Client: Which surface of the target, a SpoIIAA-like protein from Bauldia, does this 76-residue minibinder cover?

Target: MITEIRNLPGRVLGFSLEGTVAAEDYREVLIPTTEAALKEGHKLRLLIVAGPDFKGYAPGAMWDDTAFGFRHFFDFERVAFVCDNEAYTAAVRTVGLLMPAMVRVFAVKDTDEATAWLAE

Starting binder: HKSKKEQIKEEIELLKEKIKIEEALFLQIEFNYKAALKESGGAEAELLNAEFPEIMQLAINAKEMFKVQLAEAQAQ

Modelled complex:
């Protein structure tokens, strides 16, 4: 499940990954919200929180994640990934090297620091 | 404080690493497509079949961009 995080600073969009993330979470939540923000003429400043409830992706959902990332390759300005899982954080760091955006990983305890960094 | 020569050397190594990561991603893109296709039928499968070459081309374009940047850095 992907849910939008409310009450974030300015141009920061936030999403929480909870339980199993499915393809419909991308179609119904992530894509519509981010595309609406892009129509305002600003690059994306994304907060992605994968807390202890995050269990991974449903079969096939990884395609939607991959497609979203490549379609918006140049639309990101800053991305903060908040997660304590070593495998997920290592994957995000690796993919982040490819992106023109600034990509940082934060521990769950540092979510407020991640939000502040995105609002800079 | 890094010299310009040291900064260029680090840029070259980073670009080489980006190219390697992009090459590995081609396999991951294909794997993710096949996994999604297995769970799809009808209109969803048609959409995936249209999307796959588009997404693969974007990944190829990113790799080519890094190759151009690498050649430019090496010429400095």
């Amino acid at each position: 499940m992907i849910t939008e995080i409310r009450n974030l600073p300015g141009r920061v969009l936030g999403f929480s990954l909870e339980g199993t993330v499915a393809a419909e979470d991308y179609r119904e939540v992530l894509i519509p919200t981010t595309e609406a923000a892009l129509k305002e003429g600003h690059k994306l400043r994304l907060l992605i929180v994968a807390g202890p409830d995050f269990k991974g992706y449903a079969p096939g959902a990884m395609w939607d994640d991959t497609a979203f990332g490549f379609r918006h390759f140049f639309d990101f300005e800053r991305v903060a990934f908040v997660c304590d899982n070593e495998a997920y954080t290592a994957a995000v760091r690796t993919v982040g090297l490819l992106m023109p955006a600034m990509v940082r990983v934060f521990a769950v305890k540092d979510t407020d620091e991640a939000t502040a960094w995105l609002a800079e | 404080h890094k010299s310009k020569k040291e900064q260029i050397k680090e840029e070259i190594e980073l670009l080489k690493e980006k190219i390697k990561i992009e090459e590995a991603l081609f396999l991951q893109i294909e794997f993710n497509y096949k996994a999604a296709l297995k769970e799809s039928g009808g209109a969803e499968a048609e959409l995936l079949n249209a999307e796959f070459p588009e997404i693969m081309q974007l990944a190829i374009n990113a790799k080519e961009m890094f190759k151009v940047q690498l050649a430019e850095a090496q010429a400095q």

Consultant: A largely hydrophobic surface formed by the target's helical residues from P59 to R71, the loop residues F73 and F74, and a helical patch around L98. The binder lays two helices across it. The effects on binding are plausible, but both they and the structures are computed rather than measured. Each trial mutates the best binder so far, called the parent.

Client: What does L14R+E22G do to the starting design?

Consultant: The modelled interaction gets much weaker. In the parent's first helix, L14 grazes target L97 and E22 rests on target L98. The variant cannot be placed reliably, so its contacts are unknown. Glycine may remove packing and loosen the helix, but arginine could share the blame.

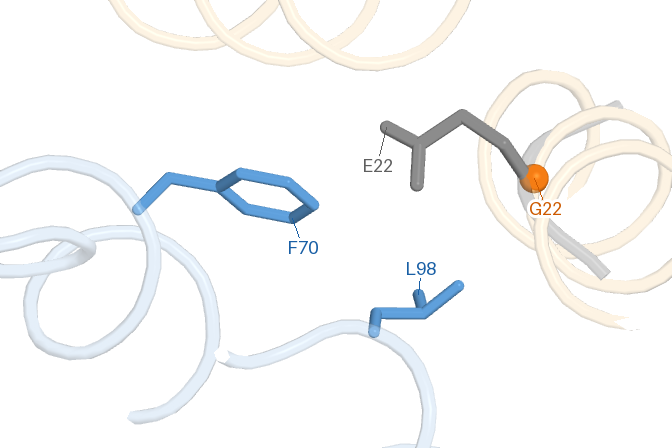
E22G overlaid on the parent's pose near target F70 and L98, with the old side chain gray, the new one orange and target residues blue. Each close-up shows one of several predicted models, with close polar atoms joined by dashes; the description keeps to bonds found in a majority of the models.

Client: And A36G+A62K?

Consultant: It greatly weakens the modelled interaction. Binder A36, in the first helix, meets target G60 and W63, while A62, in the second, meets target F73. No dependable pose emerges. A more flexible helix and a charge against an aromatic ring are both possible causes.

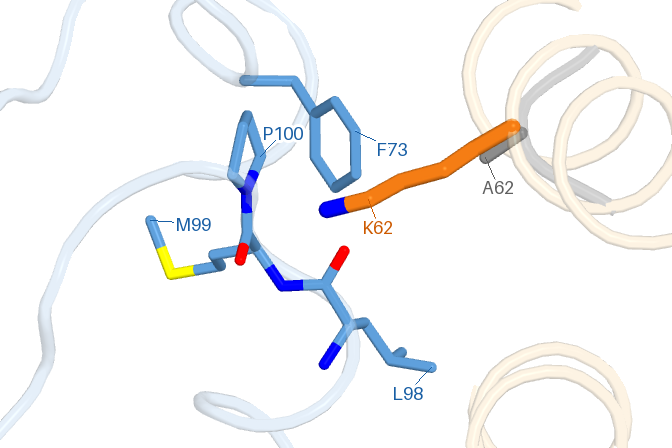
A62K overlaid on the parent's pose near target F73 and L98.

Client: What about L48V+A62L?

Consultant: The modelled interaction gets stronger, and this becomes the parent. Both second-helix positions keep their partners: V48 touches target W63, and L62 touches target F73. Leucine may fill the space beside that ring better than alanine, although neither mutation is tested alone.

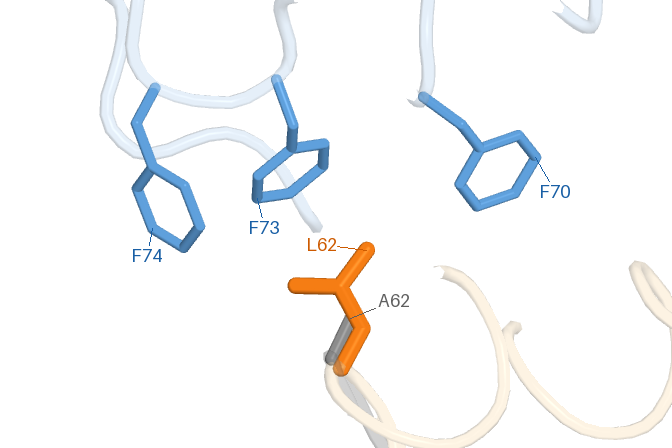
A62L beside target F70, F73 and F74.

Client: How does I29V+E51D fare?

Consultant: The predicted interaction is far weaker. In the parent, I29 spans target W63 and F70, while E51 hydrogen-bonds to W63 and forms a salt bridge with target R71. Both replacements keep the chemistry but shorten the reach, which may matter here, though the variant's pose is uncertain.

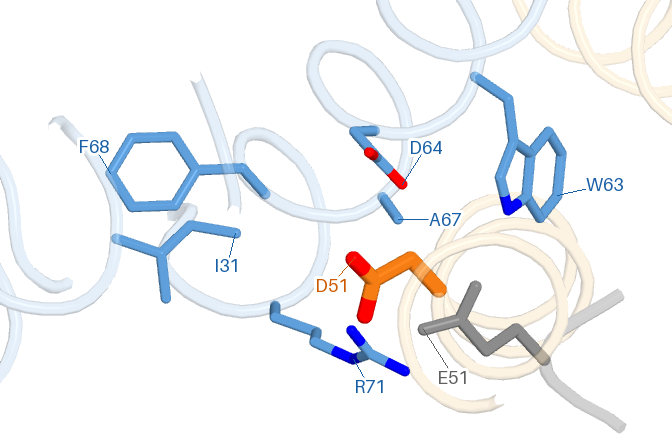
E51D overlaid on the parent's pose near target W63, D64 and R71.

Client: And I29L+E51W at the same positions?

Consultant: Again the modelled interaction weakens sharply, leaving no trustworthy pose. Tryptophan cannot replace the salt bridge to target R71, and leucine's different branching may fit poorly between target W63 and F70.

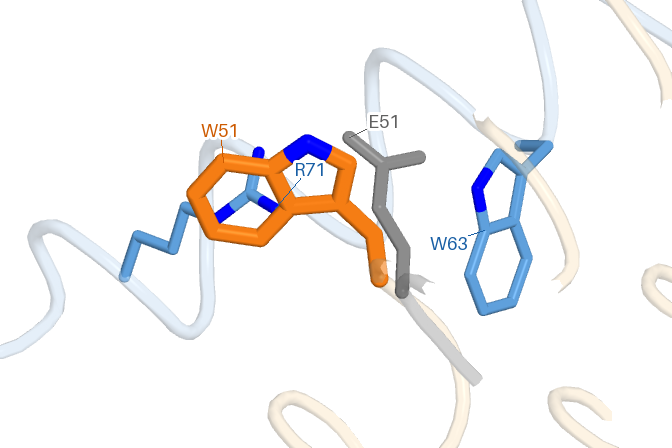
E51W overlaid on the parent's pose near target W63 and R71.

Client: What happens with E17L+E22I?

Consultant: This pair strengthens the modelled interaction and is carried forward. Binder position 17, previously without a steady partner, now brushes target L97, and position 22 shifts from target L98 to F70. Hydrophobic side chains plausibly suit this oily patch better than glutamates, but the credit belongs to the pair.

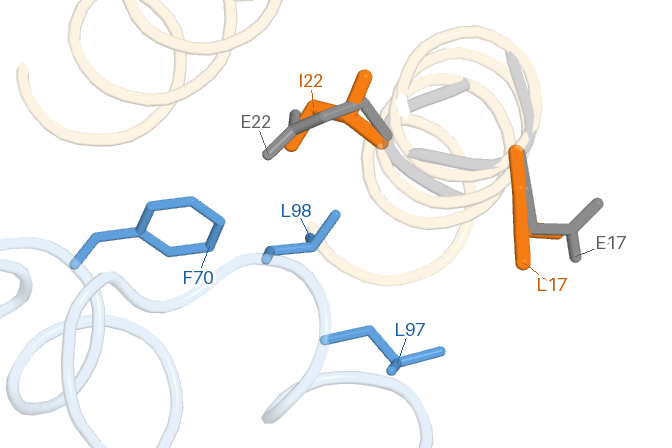
E17L and E22I near target F70, L97 and L98.

Client: What does A24V+V48L give?

Consultant: The modelled interaction is essentially unchanged, so the parent stays. Binder position 24 has no lasting target contact with either side chain, and position 48 reaches target W63 as valine or leucine.

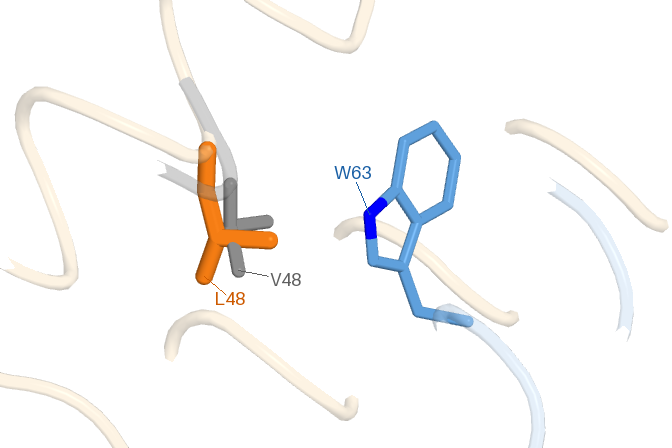
V48L beside target W63.

Client: And L47K+V48L?

Consultant: A stronger modelled interaction makes this the new parent. Binder L47 only skims target R27, whereas K47 forms a salt bridge with target D64. L48 stays on target W63, and binder L62 now also reaches target F70 and F74. Since V48L makes little difference alongside A24V, the lysine is the likelier contributor.

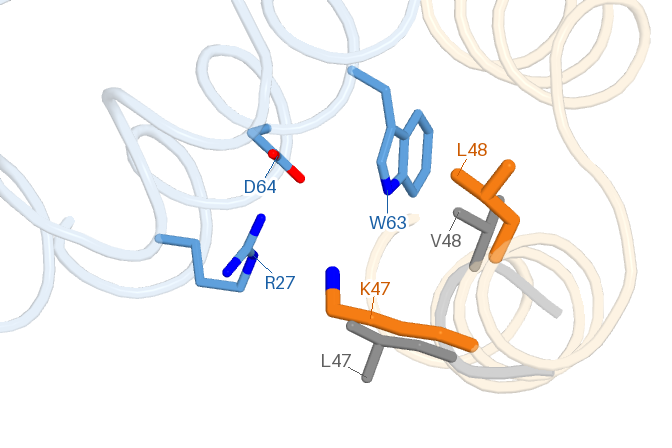
L47K and V48L near target R27, W63 and D64.

Client: How about L25F+F66Y?

Consultant: The modelled interaction gets weaker. Binder F25 presses against target F70, V95 and L98, which leucine only grazes, and Y66 trades packing against L98 for a hydrogen bond to its backbone. However, binder I22 loses target F70, and L62 loses F70 and F74. The added bulk may disturb neighbouring packing.

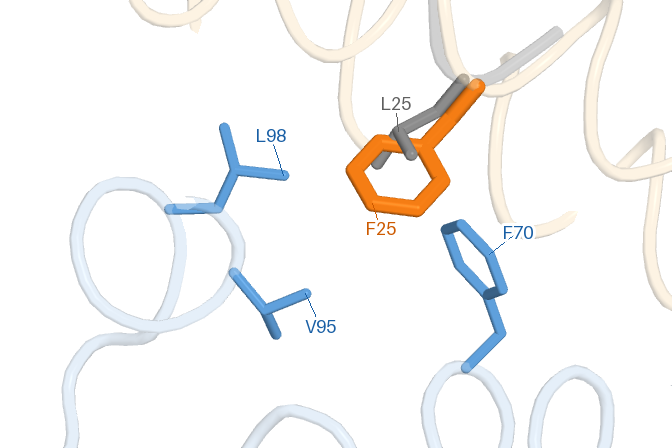
L25F among target F70, V95 and L98.

Client: What follows from I21D+N32I?

Consultant: A much weaker predicted interaction. The parent's I21 nestles against target T94, L97 and L98, while N32 touches target M62 and hydrogen-bonds to target T66. The variant has no reliable placement, but aspartate would bring charge into a hydrophobic patch, and isoleucine's side chain cannot make that hydrogen bond.

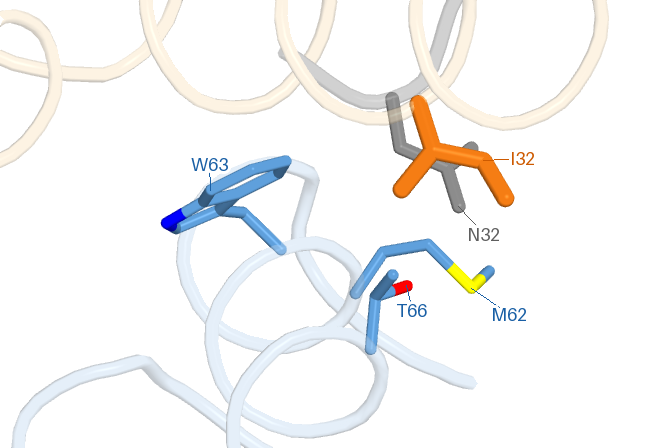
N32I overlaid on the parent's pose near target M62, W63 and T66.

Client: And L25E+N32T?

Consultant: The modelled interaction holds about level, and the parent is kept. Binder E25 lies against target F70, while T32 touches target M62 and W63 without the hydrogen bond to T66. That bond therefore looks dispensable, which casts more suspicion on I21D in the previous trial.

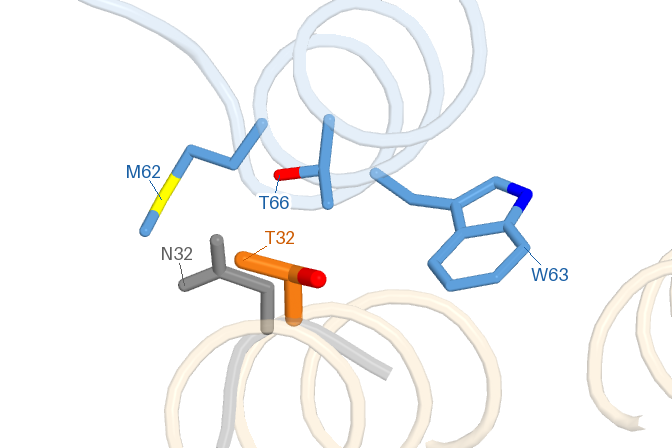
N32T beside target M62, W63 and T66.

Client: What does A59V+F66L do?

Consultant: It leaves the modelled interaction far weaker. Binder V59 still meets target F70, but L66 loses the contact phenylalanine makes with target L98. Binder I22 and L62 also come away from F70. Valine may crowd that ring, while leucine seems too small to reach L98.

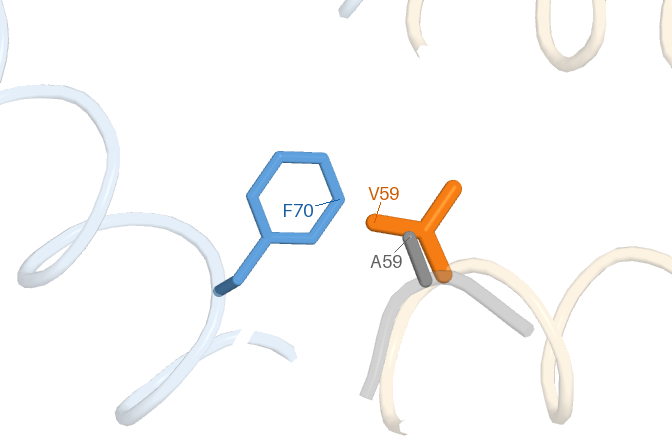
A59V beside target F70.

Client: How does E51F+F66M compare?

Consultant: The interaction weakens greatly in the model, with no credible pose. Phenylalanine cannot supply binder E51's polar bonds to target W63 and R71, and flexible methionine may cover target L98 less well than a ring.

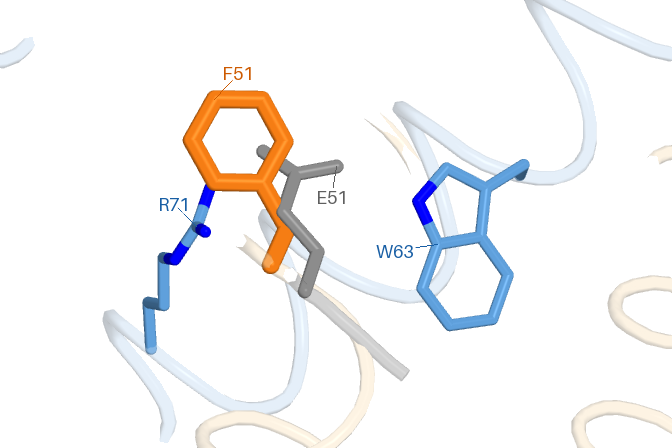
E51F overlaid on the parent's pose near target W63 and R71.

Client: What about I22L+I55K?

Consultant: The modelled interaction becomes much weaker. The parent's I22 touches target F70, and I55 sits among target W63, A67, F70 and R71. The new contacts are uncertain, but burying lysine there, near a positive arginine, is probably more disruptive than the conservative change at 22.

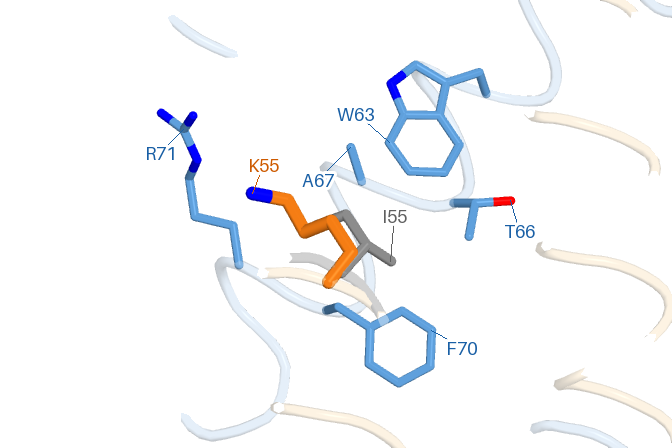
I55K among target W63, A67, F70 and R71.

Client: And E51V+I55Y?

Consultant: Here too the predicted interaction is far weaker, and the pose is unresolved. Valine gives up binder E51's polar bonds to target W63 and R71, while tyrosine may be too large for the space I55 occupies.

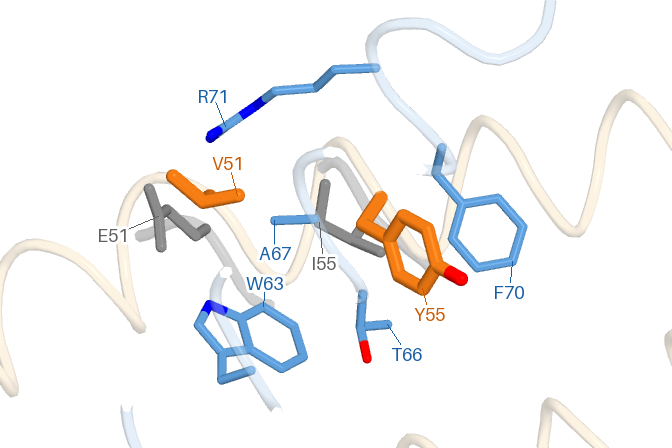
E51V and I55Y overlaid on the parent's pose near target W63, A67, F70 and R71.

Client: What comes of A24V+L48A?

Consultant: The modelled interaction weakens. Binder position 24 still has no steady partner, and A48 still touches target W63, but L62 loses target F70 and F74, and K47 approaches the like charge of target R71. A24V seems harmless in its earlier pairing, so alanine's smaller cover over W63 is the likelier cause.

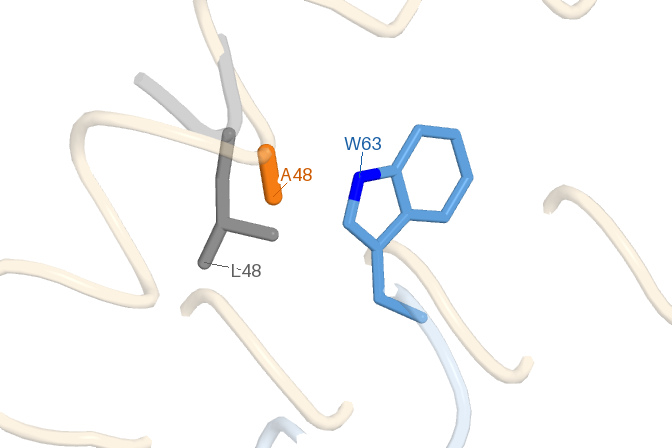
L48A beside target W63.

Client: How does F52K+F66L turn out?

Consultant: There is a large weakening of the modelled interaction. The parent's F52 lies against target W63, and F66 against target L98. Without a dependable new pose, I can only infer that losing aromatic packing at both sites is costly.

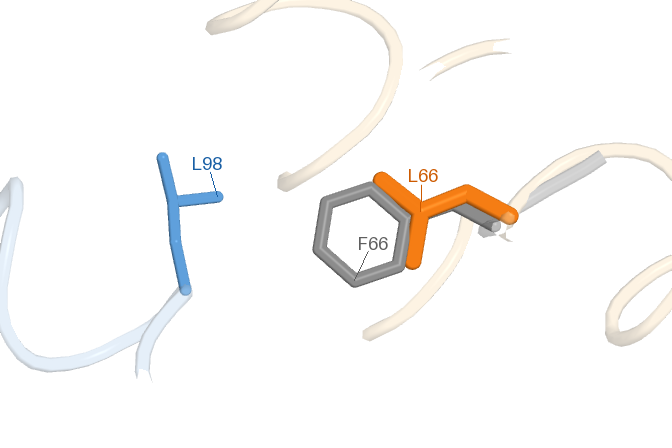
F66L overlaid on the parent's pose near target L98.

Client: And A59N+M65Y?

Consultant: That makes the modelled interaction much weaker. Binder N59 remains against target F70, but Y65 loses methionine's contact with target F74, and L62 loses both rings. A larger, polar residue may suit position 59 poorly, and rigid tyrosine may not settle where methionine does.

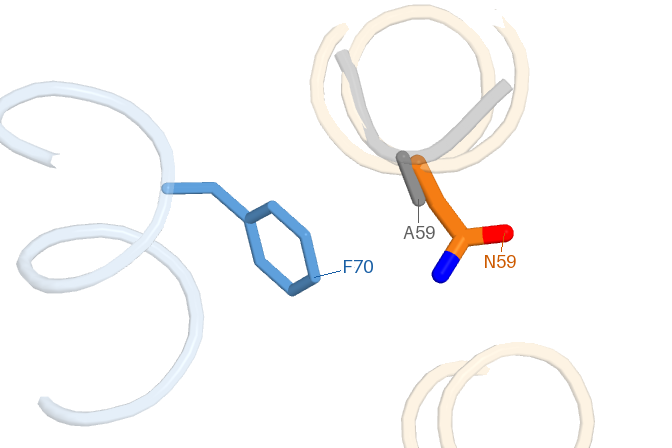
A59N beside target F70.

Client: What does I29E+I55V do?

Consultant: The modelled interaction gets far weaker. Binder E29 keeps target W63, adds T66 and hydrogen-bonds to the backbone of A67, but loses F70. Binder V55 keeps target W63 and A67 but loses F70 and R71, and binder E54's salt bridge to R71 disappears. The new hydrogen bond apparently cannot repay those losses.

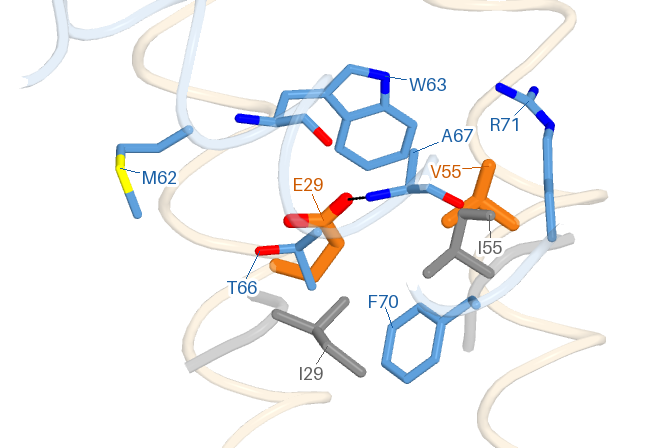
I29E and I55V among target W63, T66, A67, F70 and R71.

Client: Which design ranks best overall?

Consultant: The one carrying E17L+E22I+L47K+A62L, with position 48 back at its original leucine. Its predicted interaction is far stronger than the starting design's, and its interface is modelled with confidence.

Final binder: HKSKKEQIKEEIELLKLKIKIIEALFLQIEFNYKAALKESGGAEAEKLNAEFPEIMQLAINLKEMFKVQLAEAQAQ

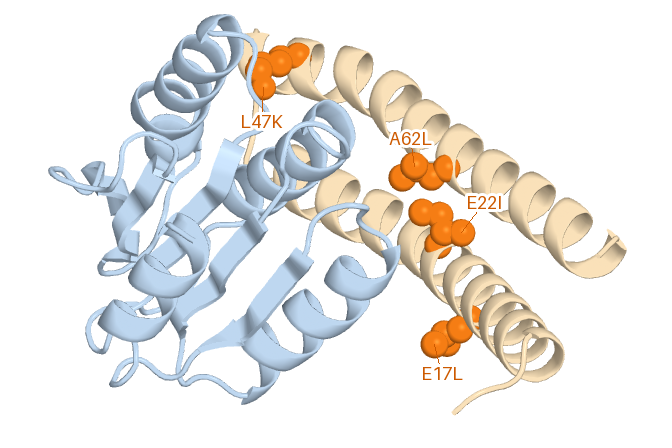
The final complex, with the target pale blue, the binder pale orange and side chains that differ from the start as orange spheres.

Client: So what does this target want from a binder?

Consultant: The predictions favor close hydrophobic packing with charged partners at the edge, though paired mutations leave individual preferences as inferences. Binder I29 and I55 span target W63 and F70, supported by F52 and leucine or valine at 48 against W63, and a small A59 against F70. Binder L62 and M65 cover the target's aromatic loop. Around target F70, L97 and L98, the favored binder residues are L17, I21, I22 and F66. For polar contacts, the predictions favor binder K47 opposite target D64, and a full-length glutamate at 51 reaching target W63 and R71.

Binder positions 24, 25 and 32 appear to tolerate some change. The predictions argue against glycine in the contacting helix, charge at binder positions 21, 29, 52, 55 or 62, and extra bulk or new hydrogen bonds that cost packing against target F70.